Editing a minibinder against a PadR-like regulator

The target was a transcriptional regulator of the PadR-like family from Clostridia.

Its sequence: MTREPDAHLHVGPVSERLIQAQLLLLLAEKPAHGYELIQRLNEADFADGEVDVATVYRNLRRMDQEGLLDSRWEAGPAGPARRLYTLTPRGRQVLQAWAVEVQQQMERLENFLRRYRVYAGTPDAAKTKADSSKR

The starting minibinder: PSIAEILELLRELLKILEKMVAEEKNGESDDDSPEMDALIDELASILEELKRQFEEKPADPDQRGVFFDKYMEIKVLIEELRELRRRRRQ

Computed backbone of the complex, before any changes:
């Protein structure tokens, strides 16, 4: 089996799996329409690249059905009413639980880096460093 | 059609799809009917035509936001409805 030349293989960034937590946080800061949340997510430095729009709207619908959000129709002068999302007390509790989970993941990542730094002081790591400097 | 008429049609389409999803979840849609699948496809086609018509018009930022919200909400409902029906066939 040939080993593919994955020398530039990237370790994946923190997943967009945290989209619920990100939406809860933004709505805790202020109520918003879905389109505004897309814009605010893209402006936030939570992840590399732009957010998947369909994933956001699917999550908003699910979170509303689960009682994490309230939604109401706001009539506007420019056309039909828009759905405005606000955070419920249950949504605030779930957001707090997410903050605990995010903290735990940070600690696990710190442990990984600590162990990597031990490896990085070995002859094999010095060899790898020399190779990457050719770039 | 005018931008106002397109946005109102989107509101009506959203209401229709919300009802269809609710009926599918409650088991009130009791058959794996090709007629229902054809209706869903027709509604999806109507949505995309309304998008095309909207994109040809000079909309202000508020109108674009309203369009975007309703368009995406409808897309999510169509996806959910198709998934609910697919699970029944399995």
């Amino acid at each position: 089996m040939t080993r593919e030349p994955d020398a530039h293989l990237h370790v994946g960034p923190v997943s967009e799996r945290l989209i619920q937590a990100q939406l809860l946080l933004l709505l805790a800061e202020k109520p918003a329409h879905g389109y505004e949340l897309i814009q605010r997510l893209n402006e936030a430095d939570f992840a590399d690249g732009e957010v998947d729009v369909a994933t956001v709207y699917r999550n908003l619908r699910r979170m509303d059905q689960e009682g994490l959000l309230d939604s109401r129709w706001e009539a506007g002068p420019a056309g039909p009413a828009r759905r405005l999302y606000t955070l419920t007390p249950r949504g605030r509790q779930v957001l707090q639980a997410w903050a605990v989970e995010v903290q735990q993941q940070m600690e696990r990542l710190e442990n990984f880096l600590r162990r990597y730094r031990v490896y990085a002081g070995t002859p094999d790591a010095a060899k790898t460093k020399a190779d990457s400097s050719k770039r | 059609p005018s931008i106002a008429e397109i946005l109102e049609l989107l509101r009506e389409l959203l209401k229709i799809l919300e009802k269809m999803v609710a009926e599918e979840k409650n088991g009130e849609s009791d058959d794996d009917s090709p007629e229902m699948d054809a209706l869903i496809d027709e509604l999806a086609s109507i949505l995309e035509e309304l998008k095309r018509q909207f994109e040809e018009k000079p909309a202000d930022p508020d109108q674009r936001g309203v369009f975007f919200d309703k368009y995406m909400e409808i897309k999510v409902l169509i996806e959910e409805l198709r998934e609910l029906r697919r699970r029944r066939r399995q």

Nothing here was measured in a laboratory: every structure and every effect on binding is a computational prediction.

Trial 1. We began with E18Q, in the binder's first helix, where Glu18 formed a salt bridge with the target's Arg83. The variant was predicted to bind far more weakly than the starting sequence, which stayed our working design. It could no longer be placed on the target with confidence. Glutamine has nearly the shape of glutamate but lacks its charge, so the likely cause was the lost attraction to the arginine.

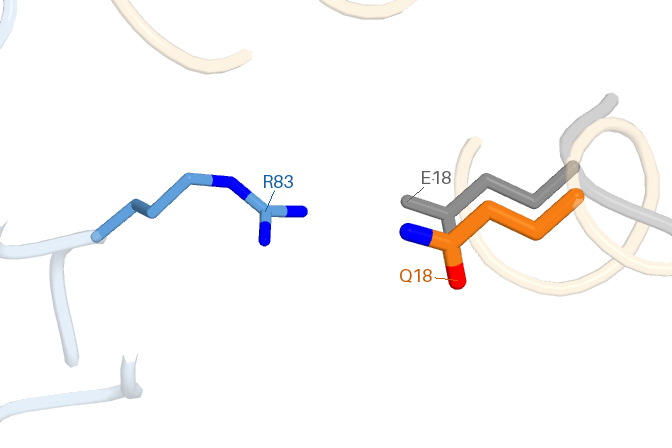
E18Q beside the target's Arg83, with the old side chain in gray, the new one in orange and target residues in blue. Here and below, any dashes link polar atoms that lie close in one sampled model; the text counts only contacts that most of the models share.

Trial 2. E79Q made the same exchange in the third helix, where the binder's Glu79 paired with Arg58 on a target helix. The result was a predicted loss, and the edit was dropped. Gln79 only grazed Arg58. The complex still held together in the model, which suggests that this salt bridge was useful without being essential.

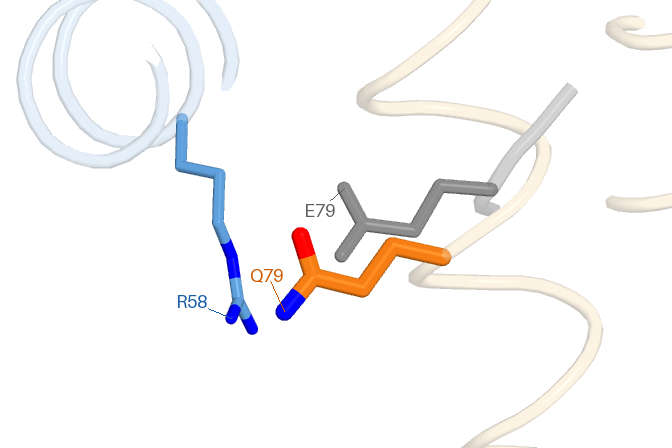
E79Q and the target's Arg58.

Trial 3. Next came E73Q, also in the third helix. The binder's Glu73 lay against the target's Tyr57 and made a salt bridge to Arg83. This variant was far inferior by the score and was set aside. No reliable binding position emerged. Notice that Glu18 and Glu73 reached the same target arginine from different helices, so their charges may have helped fix how the whole binder sat.

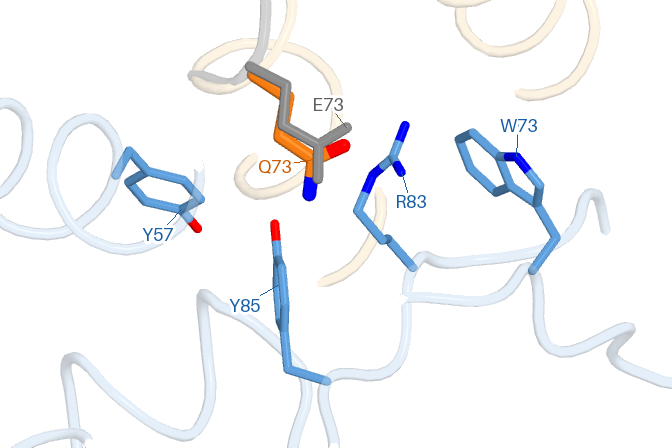
E73Q among the target's Tyr57, Trp73, Arg83 and Tyr85.

Trial 4. L14I/G65K changed both contacting helices. In the first, Leu14 rested on the target's Trp73; in the third, Gly65 made a backbone hydrogen bond to the target's Arg82. The pair was inferior by the score, and neither edit was kept. Ile14 still met Trp73, Lys65 leaned on the target's Tyr35 in place of the hydrogen bond, and the binder's Glu80 gained packing against Arg61. A positive lysine near Arg82 may have been unwelcome, or the branched isoleucine may have fitted less well. This trial could not tell us which.

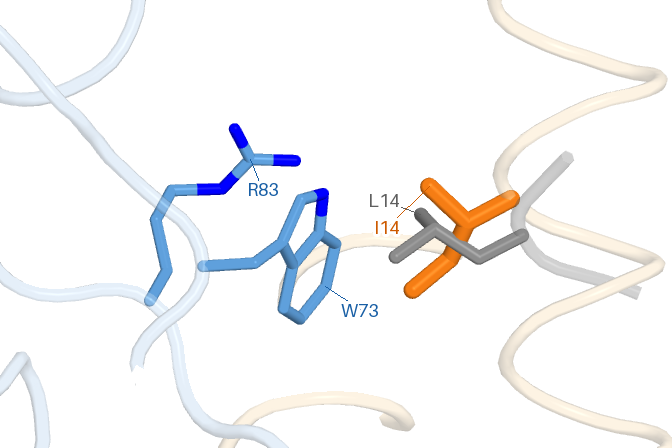
L14I, one edit of the pair, with the target's Trp73 and Arg83.

Trial 5. With F68Y/V76P we stayed on the third helix. The binder's Phe68 nestled among the target's Tyr35, Val53 and Tyr57, while Val76 touched Tyr57, Arg58 and Arg61. A large predicted loss followed, and the working design stood. The model gave no trustworthy arrangement of the complex. Proline lacks the backbone amide hydrogen that a helix relies on, making it the natural suspect, although the added hydroxyl at position 68 might also have suited its hydrophobic surroundings poorly.

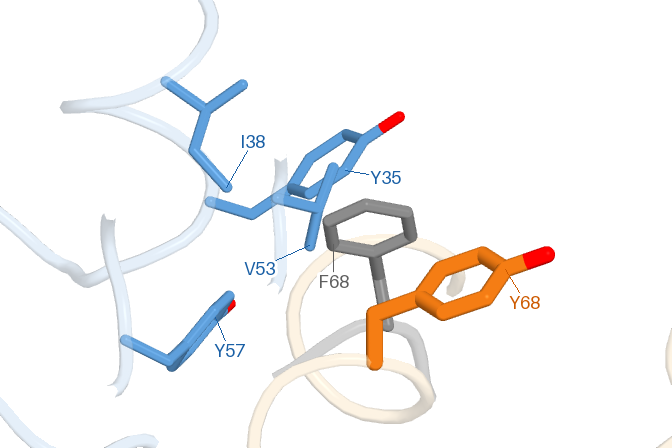
F68Y with the target's Tyr35, Ile38, Val53 and Tyr57.

Trial 6. L14Q/E73D replaced the leucine lying on the target's Trp73 and the glutamate that touched Tyr57 and paired with Arg83. Predicted binding was far weaker, so we kept neither. The binder's placement became uncertain. Aspartate retains the charge but is one carbon shorter, and it may have failed to reach Arg83. With glutamine arriving at position 14 at the same time, however, that remained a guess.

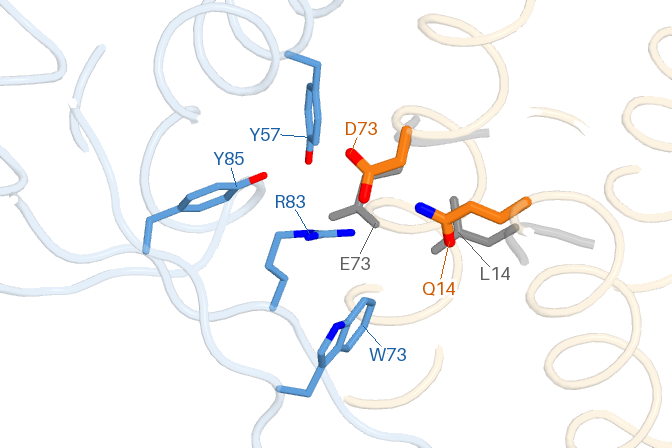
E73D and L14Q with the target's Tyr57, Trp73, Arg83 and Tyr85.

Trial 7. L14M/E18A altered neighbors one turn apart on the first helix, Leu14 against the target's Trp73 and Glu18 against Arg83. The variant was inferior by the score and went no further. Met14 preserved the contact with the tryptophan, whereas Ala18 had no lasting contact with the target. The missing salt bridge was the likeliest cost, in line with trial 1. The contacts did not explain why this pair suffered less than E18Q alone.

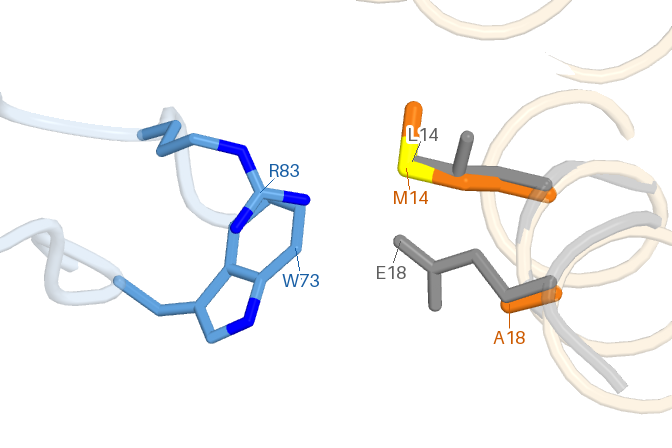
L14M and E18A beside the target's Trp73 and Arg83.

Trial 8. D69G took us back to the third helix. The binder's Asp69 hydrogen-bonded to the backbone of the target's Tyr35 and to Tyr57, and it formed a salt bridge with Arg82. The edit brought a large predicted loss and was discarded. No dependable docking remained. Glycine has no side chain to make any of those bonds, so the edit probably removed an anchor that joined helical and strand parts of the target site. Its flexibility may also have loosened the binder's helix.

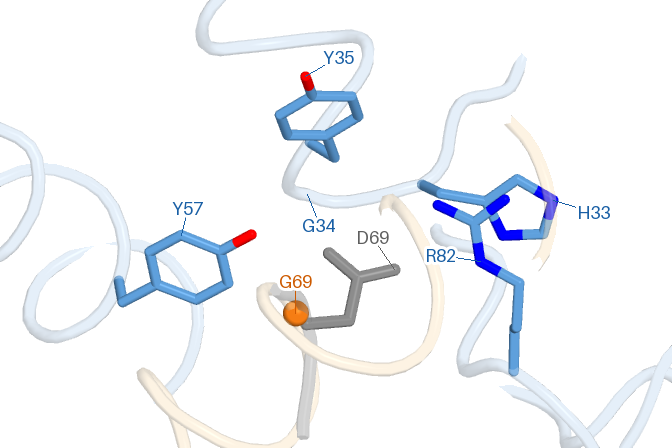
D69G, overlaid on the earlier design's pose, with the target's His33, Gly34, Tyr35, Tyr57 and Arg82.

Trial 9. In D30G/G65A, Asp30 was a binder loop residue with no persistent target contact, and Gly65 was the residue whose backbone bonded to the target's Arg82. This variant was predicted to bind more tightly, and it became the working design with both edits. Gly30 stayed clear of the target, while Ala65 exchanged the hydrogen bond for contact with Tyr35. Alanine favors a helix more than glycine does, and it offers the ring a small nonpolar group without the length or charge of the lysine in trial 4. That is a plausible account, but the loop edit could have contributed too.

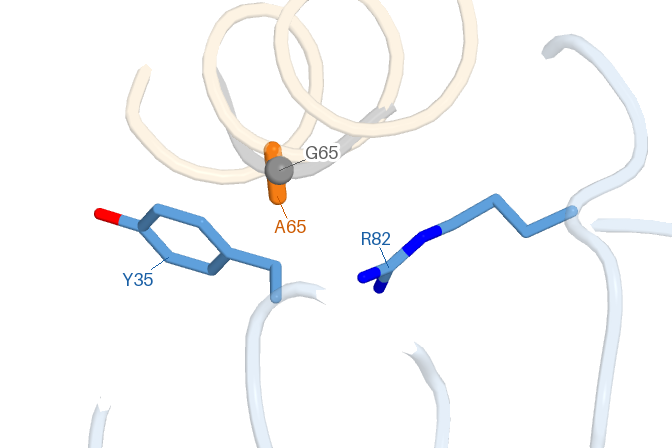
G65A with the target's Tyr35 and Arg82.

Trial 10. E18Q was then tried in the new working design, where the binder's Glu18 still paired with the target's Arg83. It was far inferior by the score and was not retained. Once again the model could not settle on a convincing complex. The edits at positions 30 and 65 had apparently done nothing to relieve the dependence on this glutamate.

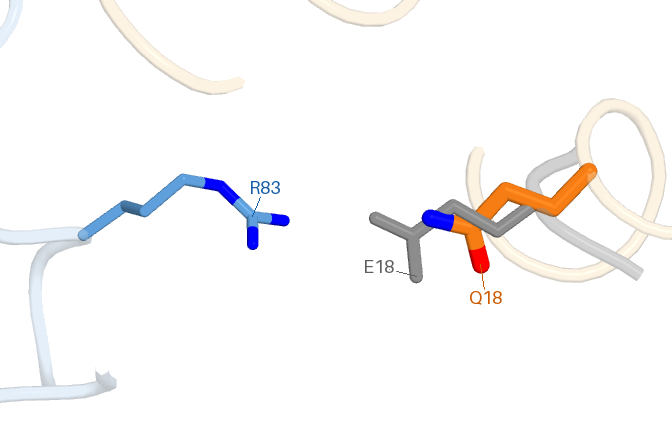
E18Q in the updated design, next to the target's Arg83.

Trial 11. L14I/D69L changed the leucine on the target's Trp73 together with the aspartate bonded to Tyr35, Tyr57 and Arg82. The predicted loss was large, and both edits were left behind. The binding position was again unreliable. Leucine is roughly the shape of aspartate, but its side chain can neither accept hydrogen bonds nor balance an arginine. Since Ile14 had been compatible with a docked complex in trial 4, position 69 was the more probable culprit.

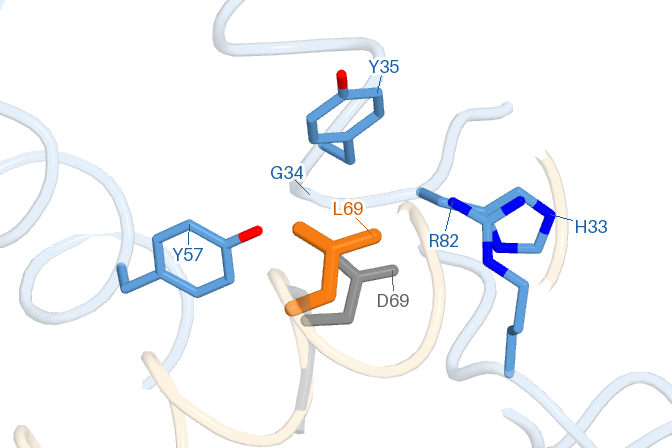
D69L, superposed on the earlier design's pose, with the target's His33, Gly34, Tyr35, Tyr57 and Arg82.

Trial 12. L14E changed position 14 by itself, putting an acid where the binder's leucine had rested on the target's Trp73. The result was a predicted gain, and the edit joined the working design. Glu14 maintained contact with the tryptophan and added a salt bridge to Arg83. Over on the third helix, Val76 picked up contact with the target's Arg61, and Glu80 gained a hydrogen bond to the target's Gln65. Glutamate probably suited this spot because its methylene groups could lie against the ring while its carboxylate reached the arginine. A residue that had looked purely hydrophobic in function had a charged partner within reach.

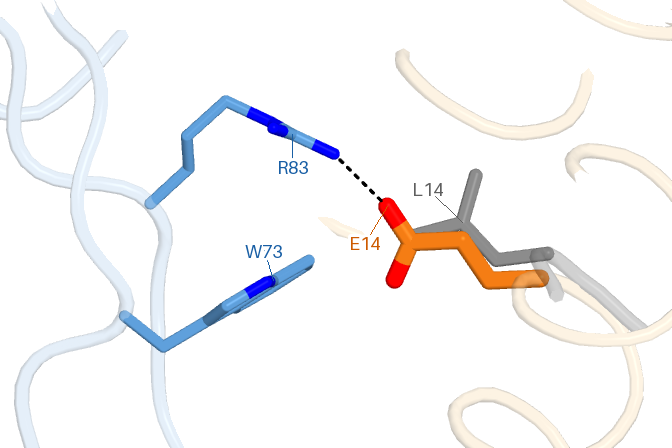
L14E with the target's Trp73 and Arg83.

Trial 13. D69K reversed the charge of the binder's Asp69, which at this point lay against the target's Tyr35, bonded to its backbone and to Tyr57, and paired with Arg82. The variant was predicted to bind far more weakly, so the aspartate stayed. No credible placement was found. Lysine would have brought a positive charge toward Arg82, but repulsion need not be the whole story, since glycine and leucine had also accompanied large losses. What all of them lacked was the carboxylate.

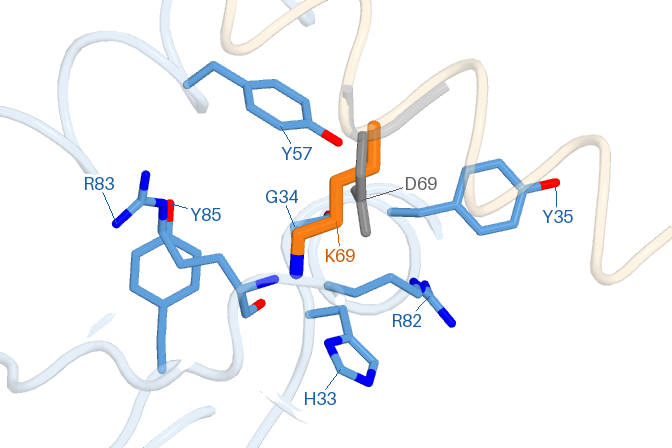
D69K, laid over the earlier design's pose, with target residues including Tyr35, Tyr57, Arg82 and Arg83.

Trial 14. M72L exchanged one hydrophobic residue for another in the third helix, where the binder's Met72 fitted against the target's Val53, Ala54 and Tyr57. By the score it was far inferior, and methionine was retained. Leu72 still touched Val53 and Tyr57, but it lost Ala54 and the binder shifted on the target. The slender, flexible methionine probably followed this surface in a way that a shorter, branched side chain could not. Matching the hydrophobic character was evidently not enough.

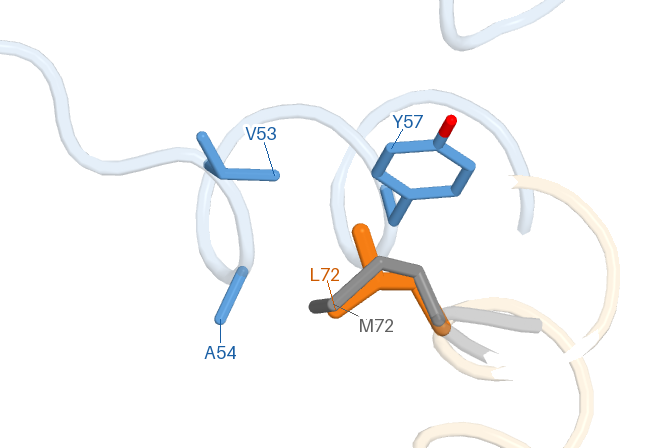
M72L with the target's Val53, Ala54 and Tyr57.

Trial 15. V66I added one carbon to the binder's Val66, a third-helix residue in contact with the target's Pro80 and Arg82. Predicted binding was essentially unchanged, and the working design kept its valine. Ile66 touched Arg82 but no longer Pro80. The position seemed to tolerate either branched side chain, with nothing to gain from the extra bulk.

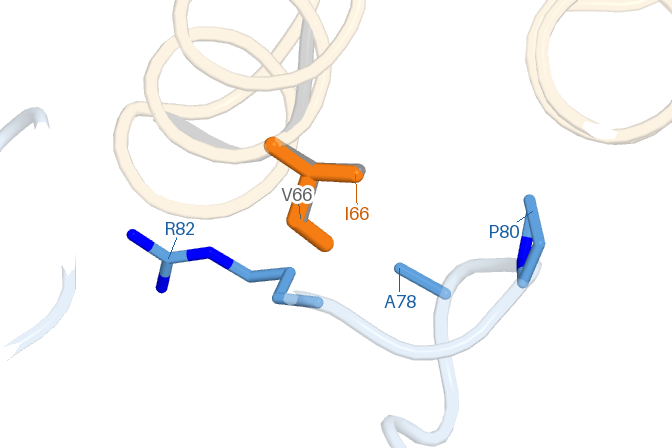
V66I near the target's Ala78, Pro80 and Arg82.

Trial 16. L9R fell in the first helix, at a binder leucine that made no consistent contact with the target. The variant was superior by the score and took over as the working design. Arg9 made no regular target contact either, so the interface did not explain the gain. Perhaps arginine suited the binder's own surface better, but that is speculation.

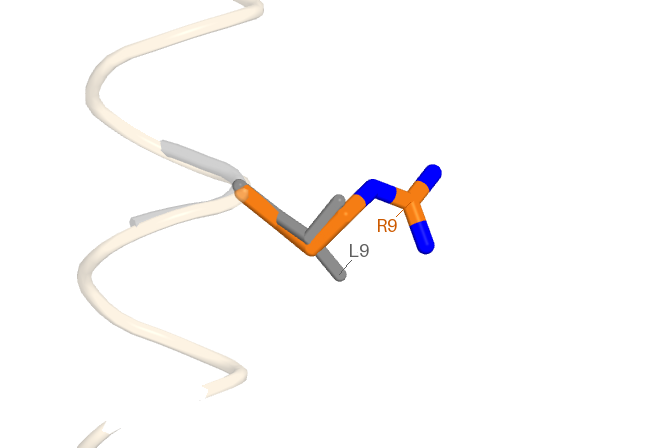
L9R, with no target residue near enough to be drawn.

Trial 17. L10Y/R11I changed the next positions along that helix. In the working design neither Leu10 nor Arg11 held a stable contact with the target, although Arg11 had touched its Pro80 at the start. This was a predicted loss, and the pair was dropped. Yet both Tyr10 and Ile11 met the target's Trp73, the binder's Glu73 gained packing against Arg83, and its Lys25 no longer sat near the similarly charged Arg61. Those changes look favorable and did not account for the result. The new side chains may have disturbed the binder's own helix packing.

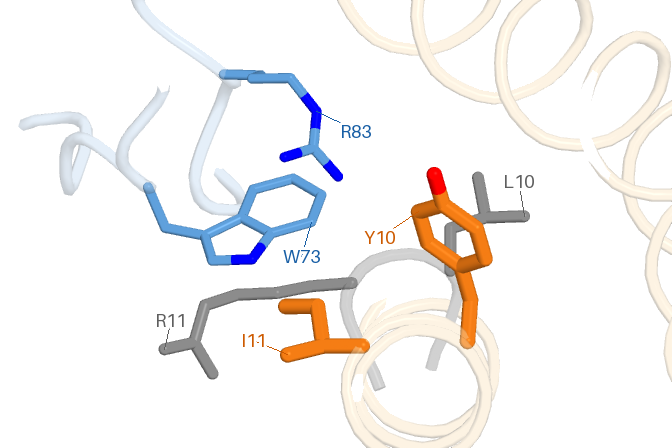
L10Y and R11I, with the old binder superposed on the new pose, beside the target's Trp73 and Arg83.

Trial 18. E73Q returned, now in a design carrying Glu14, with the binder's Glu73 still against the target's Tyr57 and paired with Arg83. It was predicted to bind more weakly, and the glutamate stayed. Gln73 touched both Tyr57 and Arg83 but made no salt bridge. The penalty was milder than in trial 3, and this time the complex held. Glu14 may have shared the task of holding Arg83, though the other accumulated edits could also have mattered.

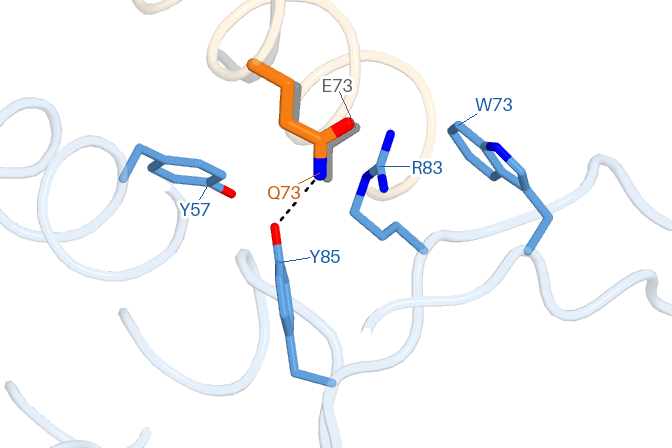
E73Q in the later design, with the target's Tyr57, Trp73, Arg83 and Tyr85.

The best design overall was the one from trial 16, carrying L9R/L14E/D30G/G65A. It was far superior to the starting design by the score, and its interface was predicted with confidence.

Its sequence: PSIAEILERLRELEKILEKMVAEEKNGESGDDSPEMDALIDELASILEELKRQFEEKPADPDQRAVFFDKYMEIKVLIEELRELRRRRRQ

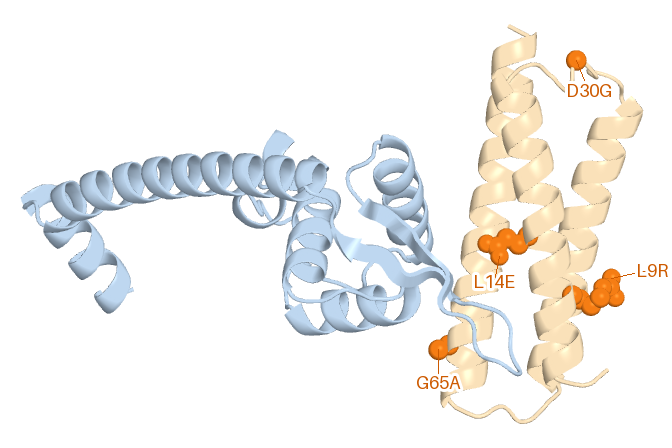
The whole final complex, with the target in pale blue, the binder in pale orange and the side chains that differ from the start as orange spheres.

So what did this target want? Above all, the predictions favored acidic side chains facing its arginines. Binder glutamates at positions 14, 18 and 73 gathered around the target's Arg83, with Glu14 also lying on Trp73. The binder's Asp69 tied together Tyr35, Tyr57 and Arg82, and no replacement tried there was tolerated. Farther along the third helix, Glu79 paired with the target's Arg58, and Glu80, which was never edited, paired with Arg61.

The favored design also had a closely fitted nonpolar face, with Phe68, Met72 and Val76 around the target's Tyr57. Methionine was strongly preferred to leucine at binder position 72, valine and isoleucine served about equally at 66, and a small alanine at 65 was part of a favorable pair. The predictions argued against neutralizing the acids at 18, 73 and 79, and against removing or reversing the charge at 69. Less certainly, because these came in paired edits, they discouraged proline within the third helix, lysine at 65, a shorter acid at 73, and extra hydrophobic contacts with the target's Trp73 from positions 10 and 11.